Tuning a nanobody against a thioesterase domain-containing protein

The target is a thioesterase domain-containing protein with this sequence: MIHLRKEVTPEYLNGLGKEFLPELLNVEIVSLEEGRLTGSMEISHFHMAPNGYLHAASIIALADTCCGYGTAAHLPEGALGFTTIELKSNHLSTQRDGKILCVSTAQHIGRTTQVWDAIVTSAETGKKIAMFRCTQMILWPKN

The starting nanobody, numbered straight along its chain rather than by an antibody scheme, is: QVQLQESGGGLVQAGGSLRLSCAASGNTSSRSPVGWYRQAPGKEREFVAAIIIYGLLTYADSVKGRFTISRDNAKNTVYLQMNSLKPEDTAVYYCASELEEYWGQGTQVTVSS

Modelled complex:
């Protein structure tokens, strides 16, 4: 069975993002448990699209980070890593300031693939902002 | 191109320790996965330990608690600290990087009883 790796904590994951896209975009990992990860993003001007609302890619960056970190935390023994082979995001609403939350959940944790969903909501109102799914290919040593 | 050079092998008595080094040169990345593998005479090469994505560590069951993998990014070197060595650890040890695209030449570890 594939379980949450004990050495992976929100603190560890937040350290990984320093000097990279998660830090640039104000992504913070809030909690992590088996099959589930919560992150947040404090909205700033640089998250906006020119129409004055959240750029879809800002929302995707939060969701993709939460799913990718979830995948890393649940890598099977012997695996080298993973790569995202597909993602899809459906954008249902937006927000101009404040904070958004992302809850990622594992839908399938296998030896060769993992599938993660993410739901992005307003921290202030609970309004659903986006639905996201990605498929991760698990990378293994060659013969 | 990446070149990997193992060192630190040798003869040691059971219960002893050795530290292997894997020095990388060329177009390397301090964040690429790097692993140790070993091959005993007449056997298939087997996984030993690796530093994988996001700096996570993974070990073969046979070496957990006895071996520790680490990386010194300033020196582009990955280490395998081998403690409590057993005769069955005798093998040629190889390091590999970038999803095993590049391999070193190997270093012999011999553990006498």
């Amino acid at each position: 069975m594939i379980h949450l790796r004990k050495e992976v904590t929100p603190e560890y994951l937040n350290g990984l993002g320093k000097e990279f896209l998660p830090e640039l975009l104000n992504v913070e990992i809030v909690s992590l448990e088996e099959g589930r990860l919560t992150g947040s993003m404090e909205i700033s001007h640089f998250h906006m699209a020119p129409n004055g609302y959240l750029h879809a890619a800002s929302i995707i960056a939060l969701a993709d980070t939460c799913c990718g970190y979830g995948t890393a935390a649940h890598l099977p023994e012997g695996a080298l890593g993973f790569t995202t082979i597909e993602l899809k995001s459906n954008h249902l609403s937006t927000q101009r300031d404040g904070k958004i939350l992302c809850v990622s959940t594992a839908q399938h944790i296998g030896r060769t693939t993992q599938v993660w969903d993410a739901i992005v909501t307003s921290a202030e109102t609970g309004k659903k902002i986006a639905m996201f799914r990605c498929t991760q290919m698990i990378l293994w040593p060659k013969n | 191109q990446v070149q990997l050079q193992e060192s630190g092998g040798g003869l040691v008595q059971a219960g002893g320790s050795l530290r292997l080094s894997c020095a990388a040169s060329g177009n390397t990345s301090s964040r690429s996965p790097v692993g140790w593998y070993r091959q005993a005479p007449g056997k298939e090469r087997e996984f030993v330990a690796a530093i994988i994505i996001y700096g996570l560590l993974t070990y073969a069951d046979s070496v957990k608690g006895r071996f520790t993998i680490s990386r010194d990014n300033a020196k582009n070197t990955v280490y395998l600290q081998m403690n409590s060595l057993k005769p069955e650890d005798t093998a040629v040890y190889y390091c590999a990087s970038e999803l095993e695209e590049y391999w070193g030449q190997g270093t012999q570890v011999t553990v006498s009883s």

Every structure here is a prediction, and every binding outcome is inferred from those models rather than measured.

The first mutant carries L99->I in the nanobody's CDR3, and predicted binding is about the same. Leucine lies against the target's L80 and L139, while isoleucine, which branches closer to the backbone, reaches only L80. Trading one of these similar hydrophobic side chains for the other makes little difference, so the starting design remains the current lead.

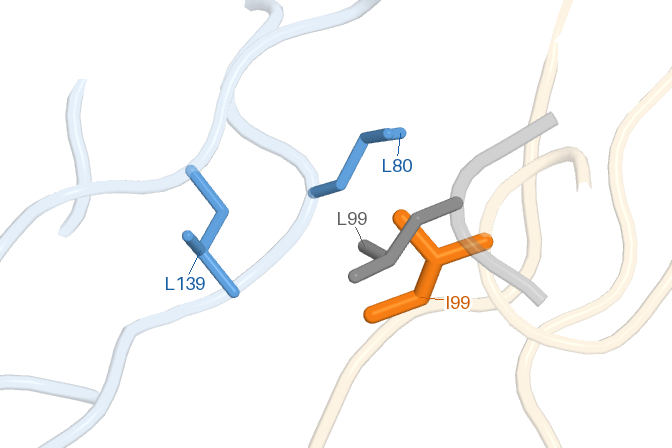
L99->I beside the target's L80 and L139, with the old side chain in gray, the new one in orange and target residues in blue. Dashes in these pictures mark polar contacts in a single prediction; a bond that most other predictions lack is treated as absent in the text.

Pairing S29->N in CDR1 with I52->M in CDR2 makes predicted binding stronger. Neither serine nor asparagine at 29 has a lasting contact with the target. At 52, isoleucine touches the target's A79 and L80, and the longer, more flexible methionine keeps both while extending to L75. The nanobody's framework residue F47 also comes to rest on the target's G78. Methionine's reach is a plausible source of the gain, though the swaps are not tested apart. Both enter the current lead.

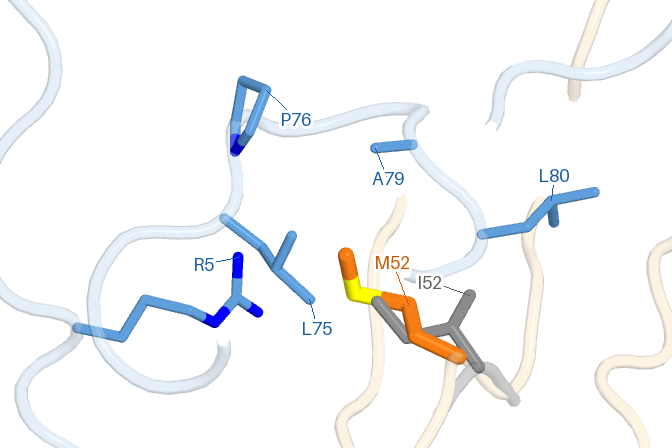
I52->M among the target's R5, L75, P76, A79 and L80.

With L57->Y and Y59->G together in CDR2, predicted binding is much weaker. Position 57 still hydrogen-bonds through its backbone to the target's R5, position 59 only grazes the target's E77 either way, and the nanobody's T58 even gains contact with the target's G78. These contacts don't explain the drop. A glycine in place of tyrosine could loosen the nanobody's own structure, but that is a guess, and neither swap is kept.

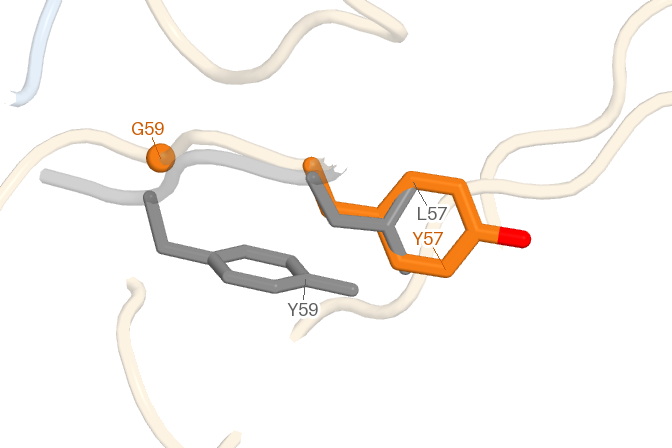
L57->Y and Y59->G, with no target residue near enough to draw.

The next mutant combines R31->L in CDR1 with L57->E in CDR2, and predicted binding is far weaker. In the current lead, R31 leans on the target's F20 and the backbone of L57 bonds to the target's R5. The mutant cannot be placed reliably on the target, so there are no new contacts to compare and no way to divide the blame.

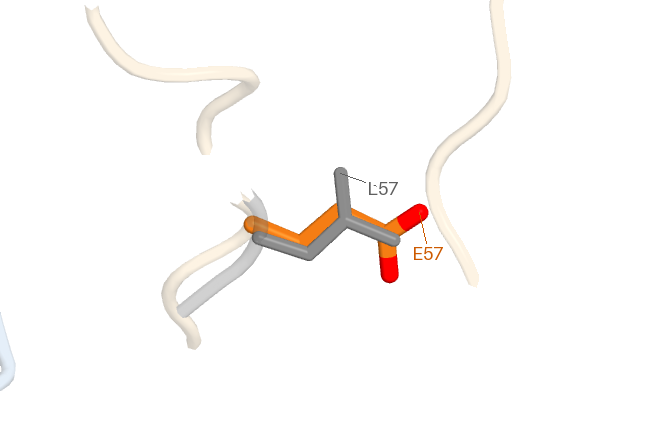
L57->E, shown without target residues because none lies close enough.

Predicted binding is stronger when CDR3 takes L99->F and E100->G. In the current lead, L99 no longer holds a steady contact, whereas phenylalanine settles against the target's L80 and L139. A broad ring seems well suited to spanning these leucines. E100 has no consistent partner, and the glycine replacing it just brushes the target's K142. Glycine may also give the loop freedom to seat the ring, so the credit stays with the pair, and both swaps are carried forward.

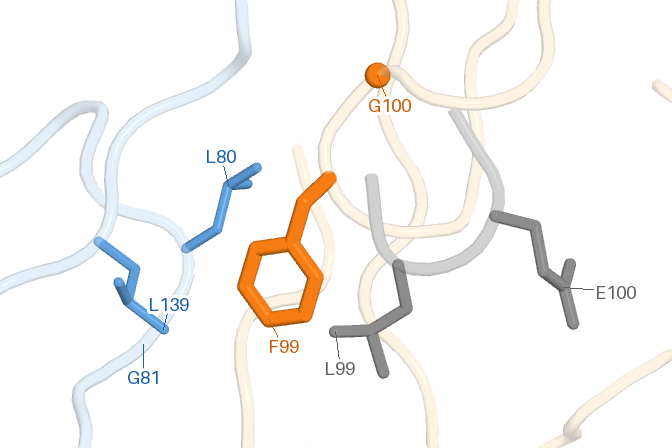
L99->F and E100->G near the target's L80, G81 and L139, with the old binder overlaid on the new pose.

Y54->L, in CDR2, leaves predicted binding much weaker. Tyrosine nestles among the target's L16, Y69 and A72, with a backbone hydrogen bond to Y12. Leucine keeps that bond and still meets L16 and Y69, but falls short of A72. Nearby, the nanobody's L56 and T58 lose their packing against the target's E7 and E77, respectively. This helical part of the target appears to need the length and flat face of the ring, which a smaller hydrophobic group cannot supply.

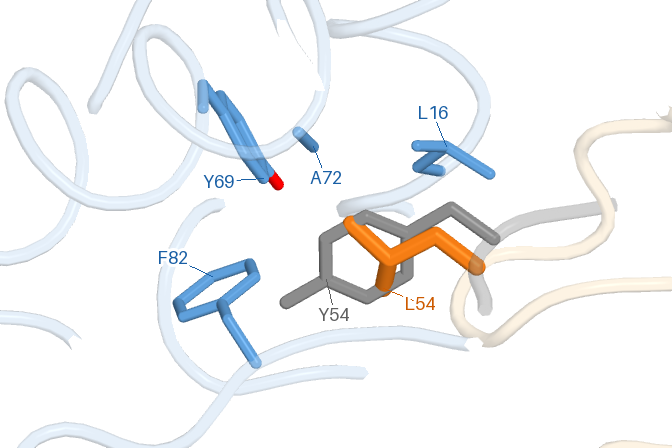
Y54->L with the target's L16, Y69, A72 and F82.

Back in CDR3, F99->I gives weaker predicted binding. Isoleucine retains the contacts with the target's L80 and L139, and adds both packing and a backbone-to-backbone hydrogen bond with its K142. Against that, the nanobody's L56 and T58 again slip from their close fit with the target's E7 and E77. New contacts evidently need not mean a better interface. Since G100 is present on both sides of this comparison, the phenylalanine itself seems to matter, and it stays.

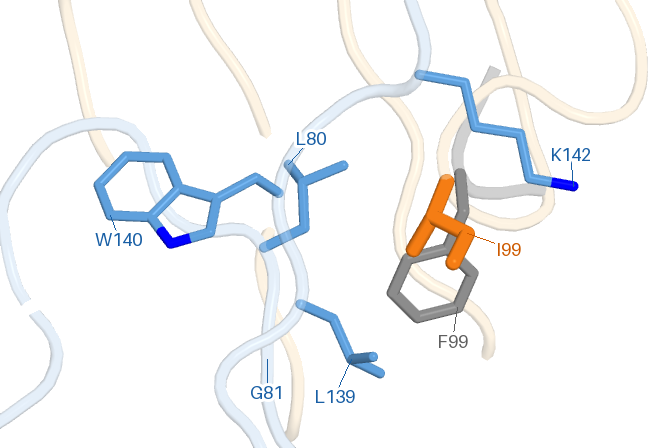
F99->I alongside the target's L80, G81, L139, W140 and K142.

Trimming a methyl group from CDR2 with T58->S makes predicted binding stronger. Like threonine, serine hydrogen-bonds to the target's E77 and to the backbone of its G78. Threonine's additional packing against E77 disappears, as does the contact between the nanobody's L56 and the target's E7, so the contacts offer no clear reason for the gain. Perhaps the hydroxyl does the useful work and fits this target loop more easily without the methyl. S58 joins the current lead.

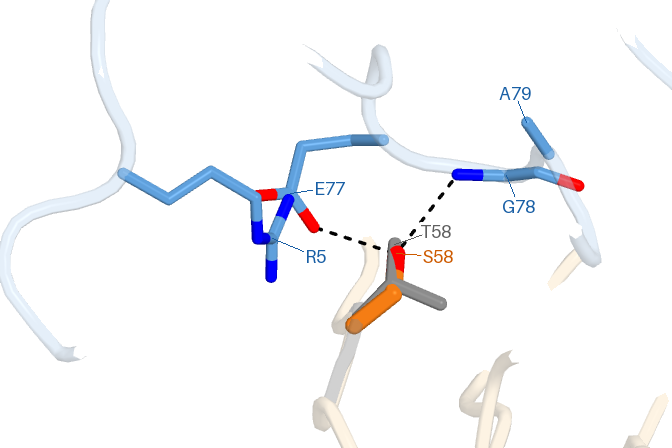
T58->S next to the target's R5, E77, G78 and A79.

For R31->V in CDR1, predicted binding is far weaker. Arginine's long side chain lies against the target's F20, a natural partnership because both its carbon chain and its flat, charged tip can sit on an aromatic ring. The short valine finds no stable contact. The nanobody's P33, M52 and F99 all lose touch with the target's L80 too, which suggests that R31 helps hold the whole binder in position.

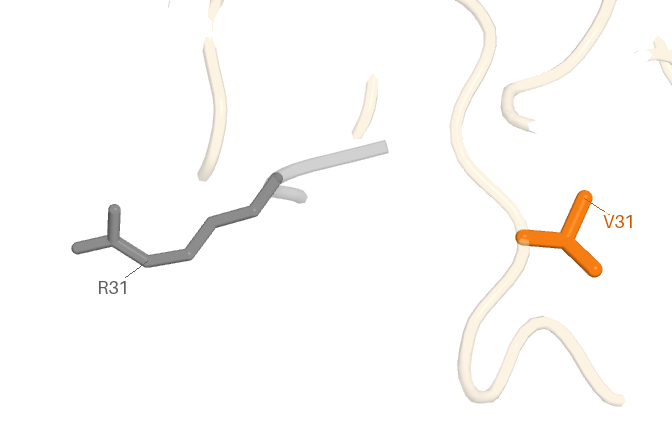
R31->V with the old binder overlaid on the new pose and no target residue within drawing range.

A mutant with P33->R in CDR1 and I53->L in CDR2 also shows much weaker predicted binding. Arginine touches the target's L80 just as proline does. Leucine preserves isoleucine's backbone-to-backbone hydrogen bond with L80 and its fit against the target's G81 and F82. Unchanged partners leave the loss unexplained. Proline's rigidity or isoleucine's liking for an extended backbone may matter beside this target strand, but the pair cannot tell us which.

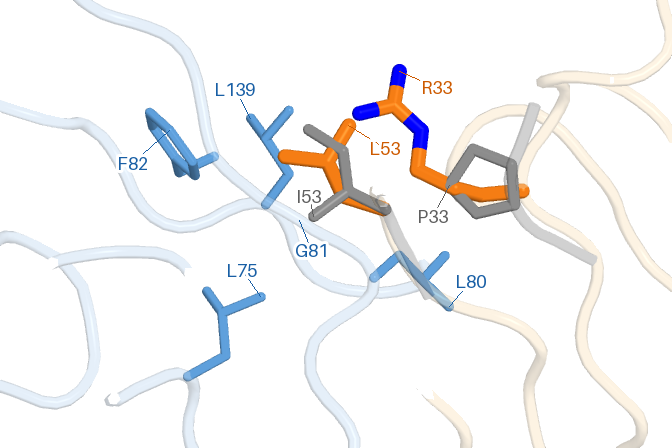
P33->R and I53->L around the target's L75, L80, G81, F82 and L139.

E101->N in CDR3 leaves predicted binding essentially unchanged. Glutamate forms a salt bridge with the target's K142, while the neutral asparagine hydrogen-bonds to that lysine and rests against it. The charge seems dispensable when another polar contact takes its place. The current lead keeps E101.

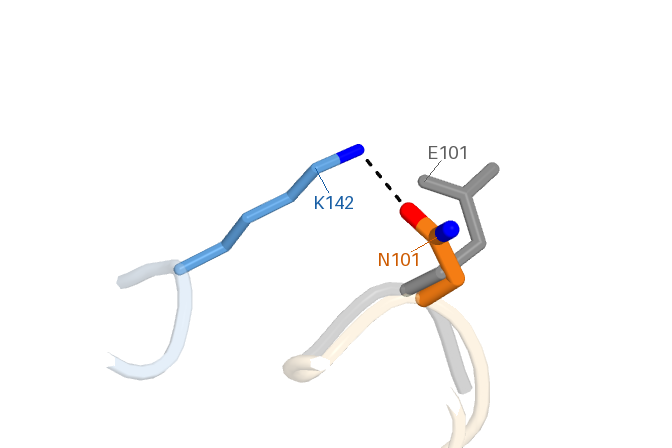
E101->N and the target's K142.

Putting tryptophan into CDR2 with L57->W makes predicted binding weaker. Before and after, the position's only contact is its backbone hydrogen bond to the target's R5. The large ring finds no partner on the target, though that alone does not explain why it does worse.

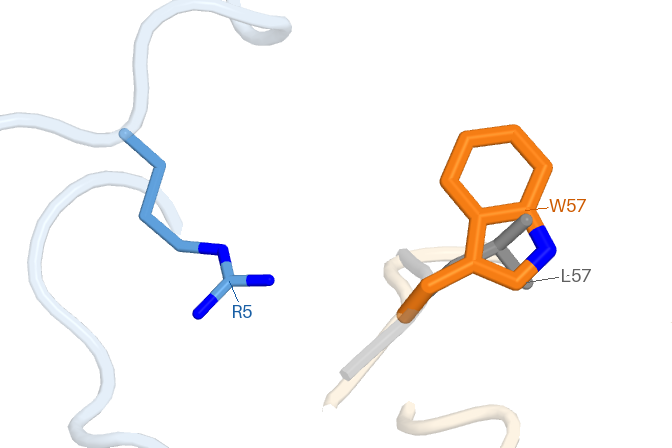
L57->W near the target's R5.

A small polar residue at the same spot, L57->S, gives weaker predicted binding as well. The backbone bond to the target's R5 survives here too. With both a larger and a smaller side chain falling behind, leucine may be supporting the shape of CDR2 in a way that target contacts do not reveal. L57 stays.

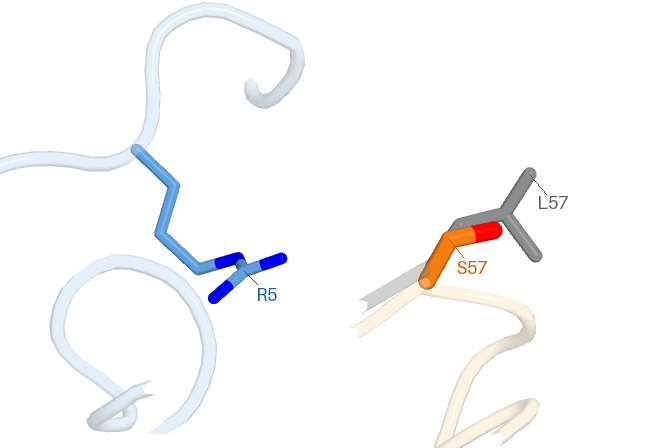
L57->S near the target's R5.

When R31->Y in CDR1 accompanies Y54->Q in CDR2, predicted binding is far weaker. Tyrosine at 31 fails to take over arginine's contact with the target's F20. Glutamine at 54 gives up the backbone bond to the target's Y12 and the fit against L16, Y69 and A72, keeping only F82, whose backbone it now hydrogen-bonds.

The surroundings shift as well. The nanobody's M52 leaves the target's A79, and its I53 leaves G81 and F82, while its F47, L57 and S58 make new contacts with the target's E77, Y12 and R5, respectively. CDR2 appears to sit differently and less favorably, and either swap could contribute.

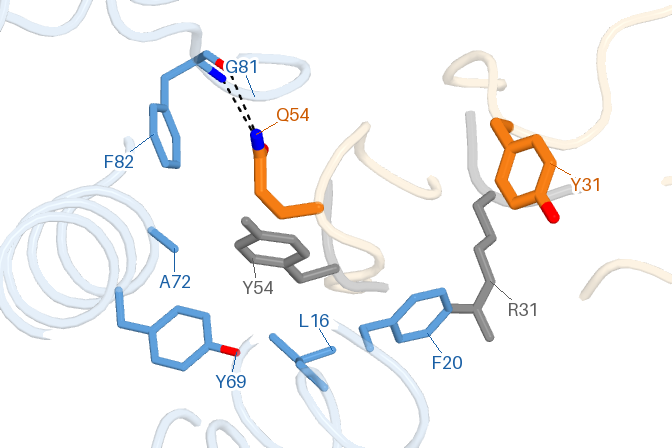
R31->Y and Y54->Q with the target's L16, F20, Y69, A72, G81 and F82.

G55->F, again in CDR2, makes predicted binding stronger. Glycine has no side chain and only skims the target's Y12, whereas phenylalanine lays its ring against the target's L16. The likely benefit is more buried hydrophobic surface on a helix that the nanobody's Y54 already touches. This swap comes alone, so it earns the credit, and it goes into the current lead.

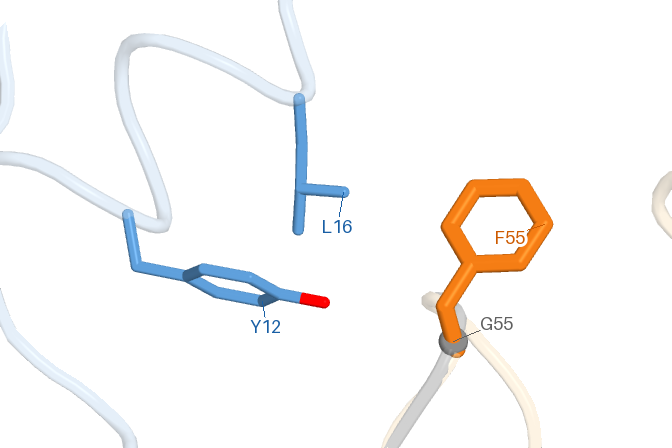
G55->F beside the target's Y12 and L16.

The CDR2 pair L56->Y and Y59->H results in much weaker predicted binding. Tyrosine at 56 keeps leucine's contacts with the target's V8, Y12 and A72 and adds R5, while the nanobody's I53 gains packing against the target's L80. At 59, however, the backbone hydrogen bond to the target's E77 fades to a glancing touch. Crowding at 56 or a shifted backbone at 59 could be responsible, and neither swap is kept.

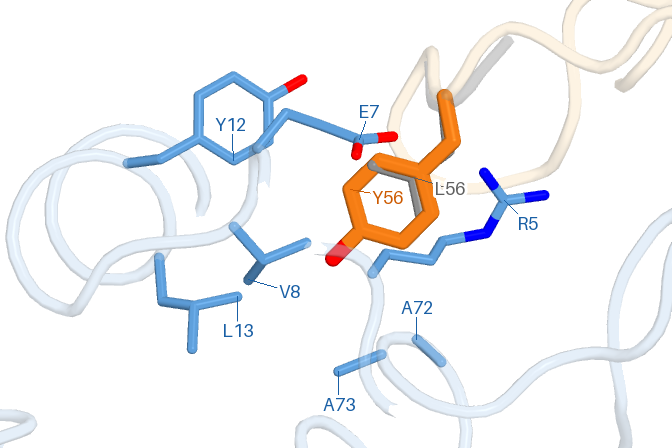
L56->Y among the target's R5, E7, V8, Y12, L13, A72 and A73.

The best design overall carries S29->N, I52->M, G55->F, T58->S, L99->F and E100->G. Its predicted binding is far stronger than that of the starting nanobody, and its interface is modelled with confidence. Its sequence is: QVQLQESGGGLVQAGGSLRLSCAASGNTNSRSPVGWYRQAPGKEREFVAAIMIYFLLSYADSVKGRFTISRDNAKNTVYLQMNSLKPEDTAVYYCASEFGEYWGQGTQVTVSS

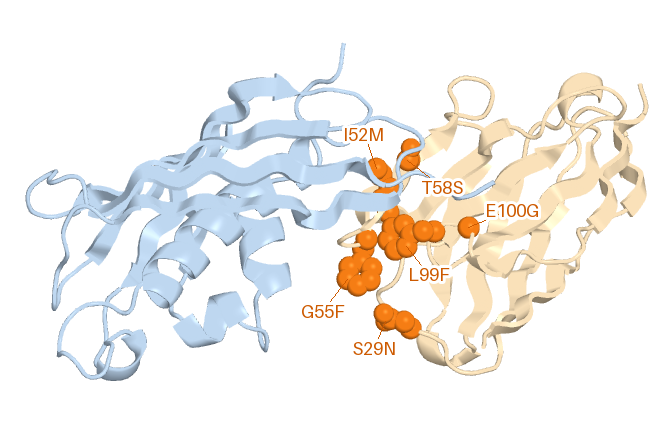
The whole final complex, with the target in pale blue, the nanobody in pale orange and the side chains that differ from the start as orange spheres.

For this target, the predictions favor a largely hydrophobic CDR2 at the center of the interface. They favor aromatic rings at nanobody position 54, against the target's L16, Y69 and A72, and at 55, against L16. Alongside these, the best design uses M52 to span the target's L75, A79 and L80, I53 to pair with the backbone of L80, and L56 to cover V8, Y12 and A72. At the polar edge, the predictions prefer the small hydroxyl of S58 for the target's E77 and G78, and leucine at 57, even though only its backbone meets R5.

Outside CDR2, the predictions favor arginine at 31 against the target's F20, and phenylalanine at 99, adopted together with G100, over the target's L80 and L139. The nanobody's P33, Y37 and F47 round out the interface at the target's L80, P141 and G78, and position 101 tolerates either glutamate or asparagine.

The predictions argue against shortening R31, replacing the rings at 54 or 99 with aliphatic side chains, or putting tryptophan or serine at 57. Swaps of the nanobody's P33, I53, L56 and Y59 fare badly too, but only appear in pairs, so the case for preserving each of those is less certain.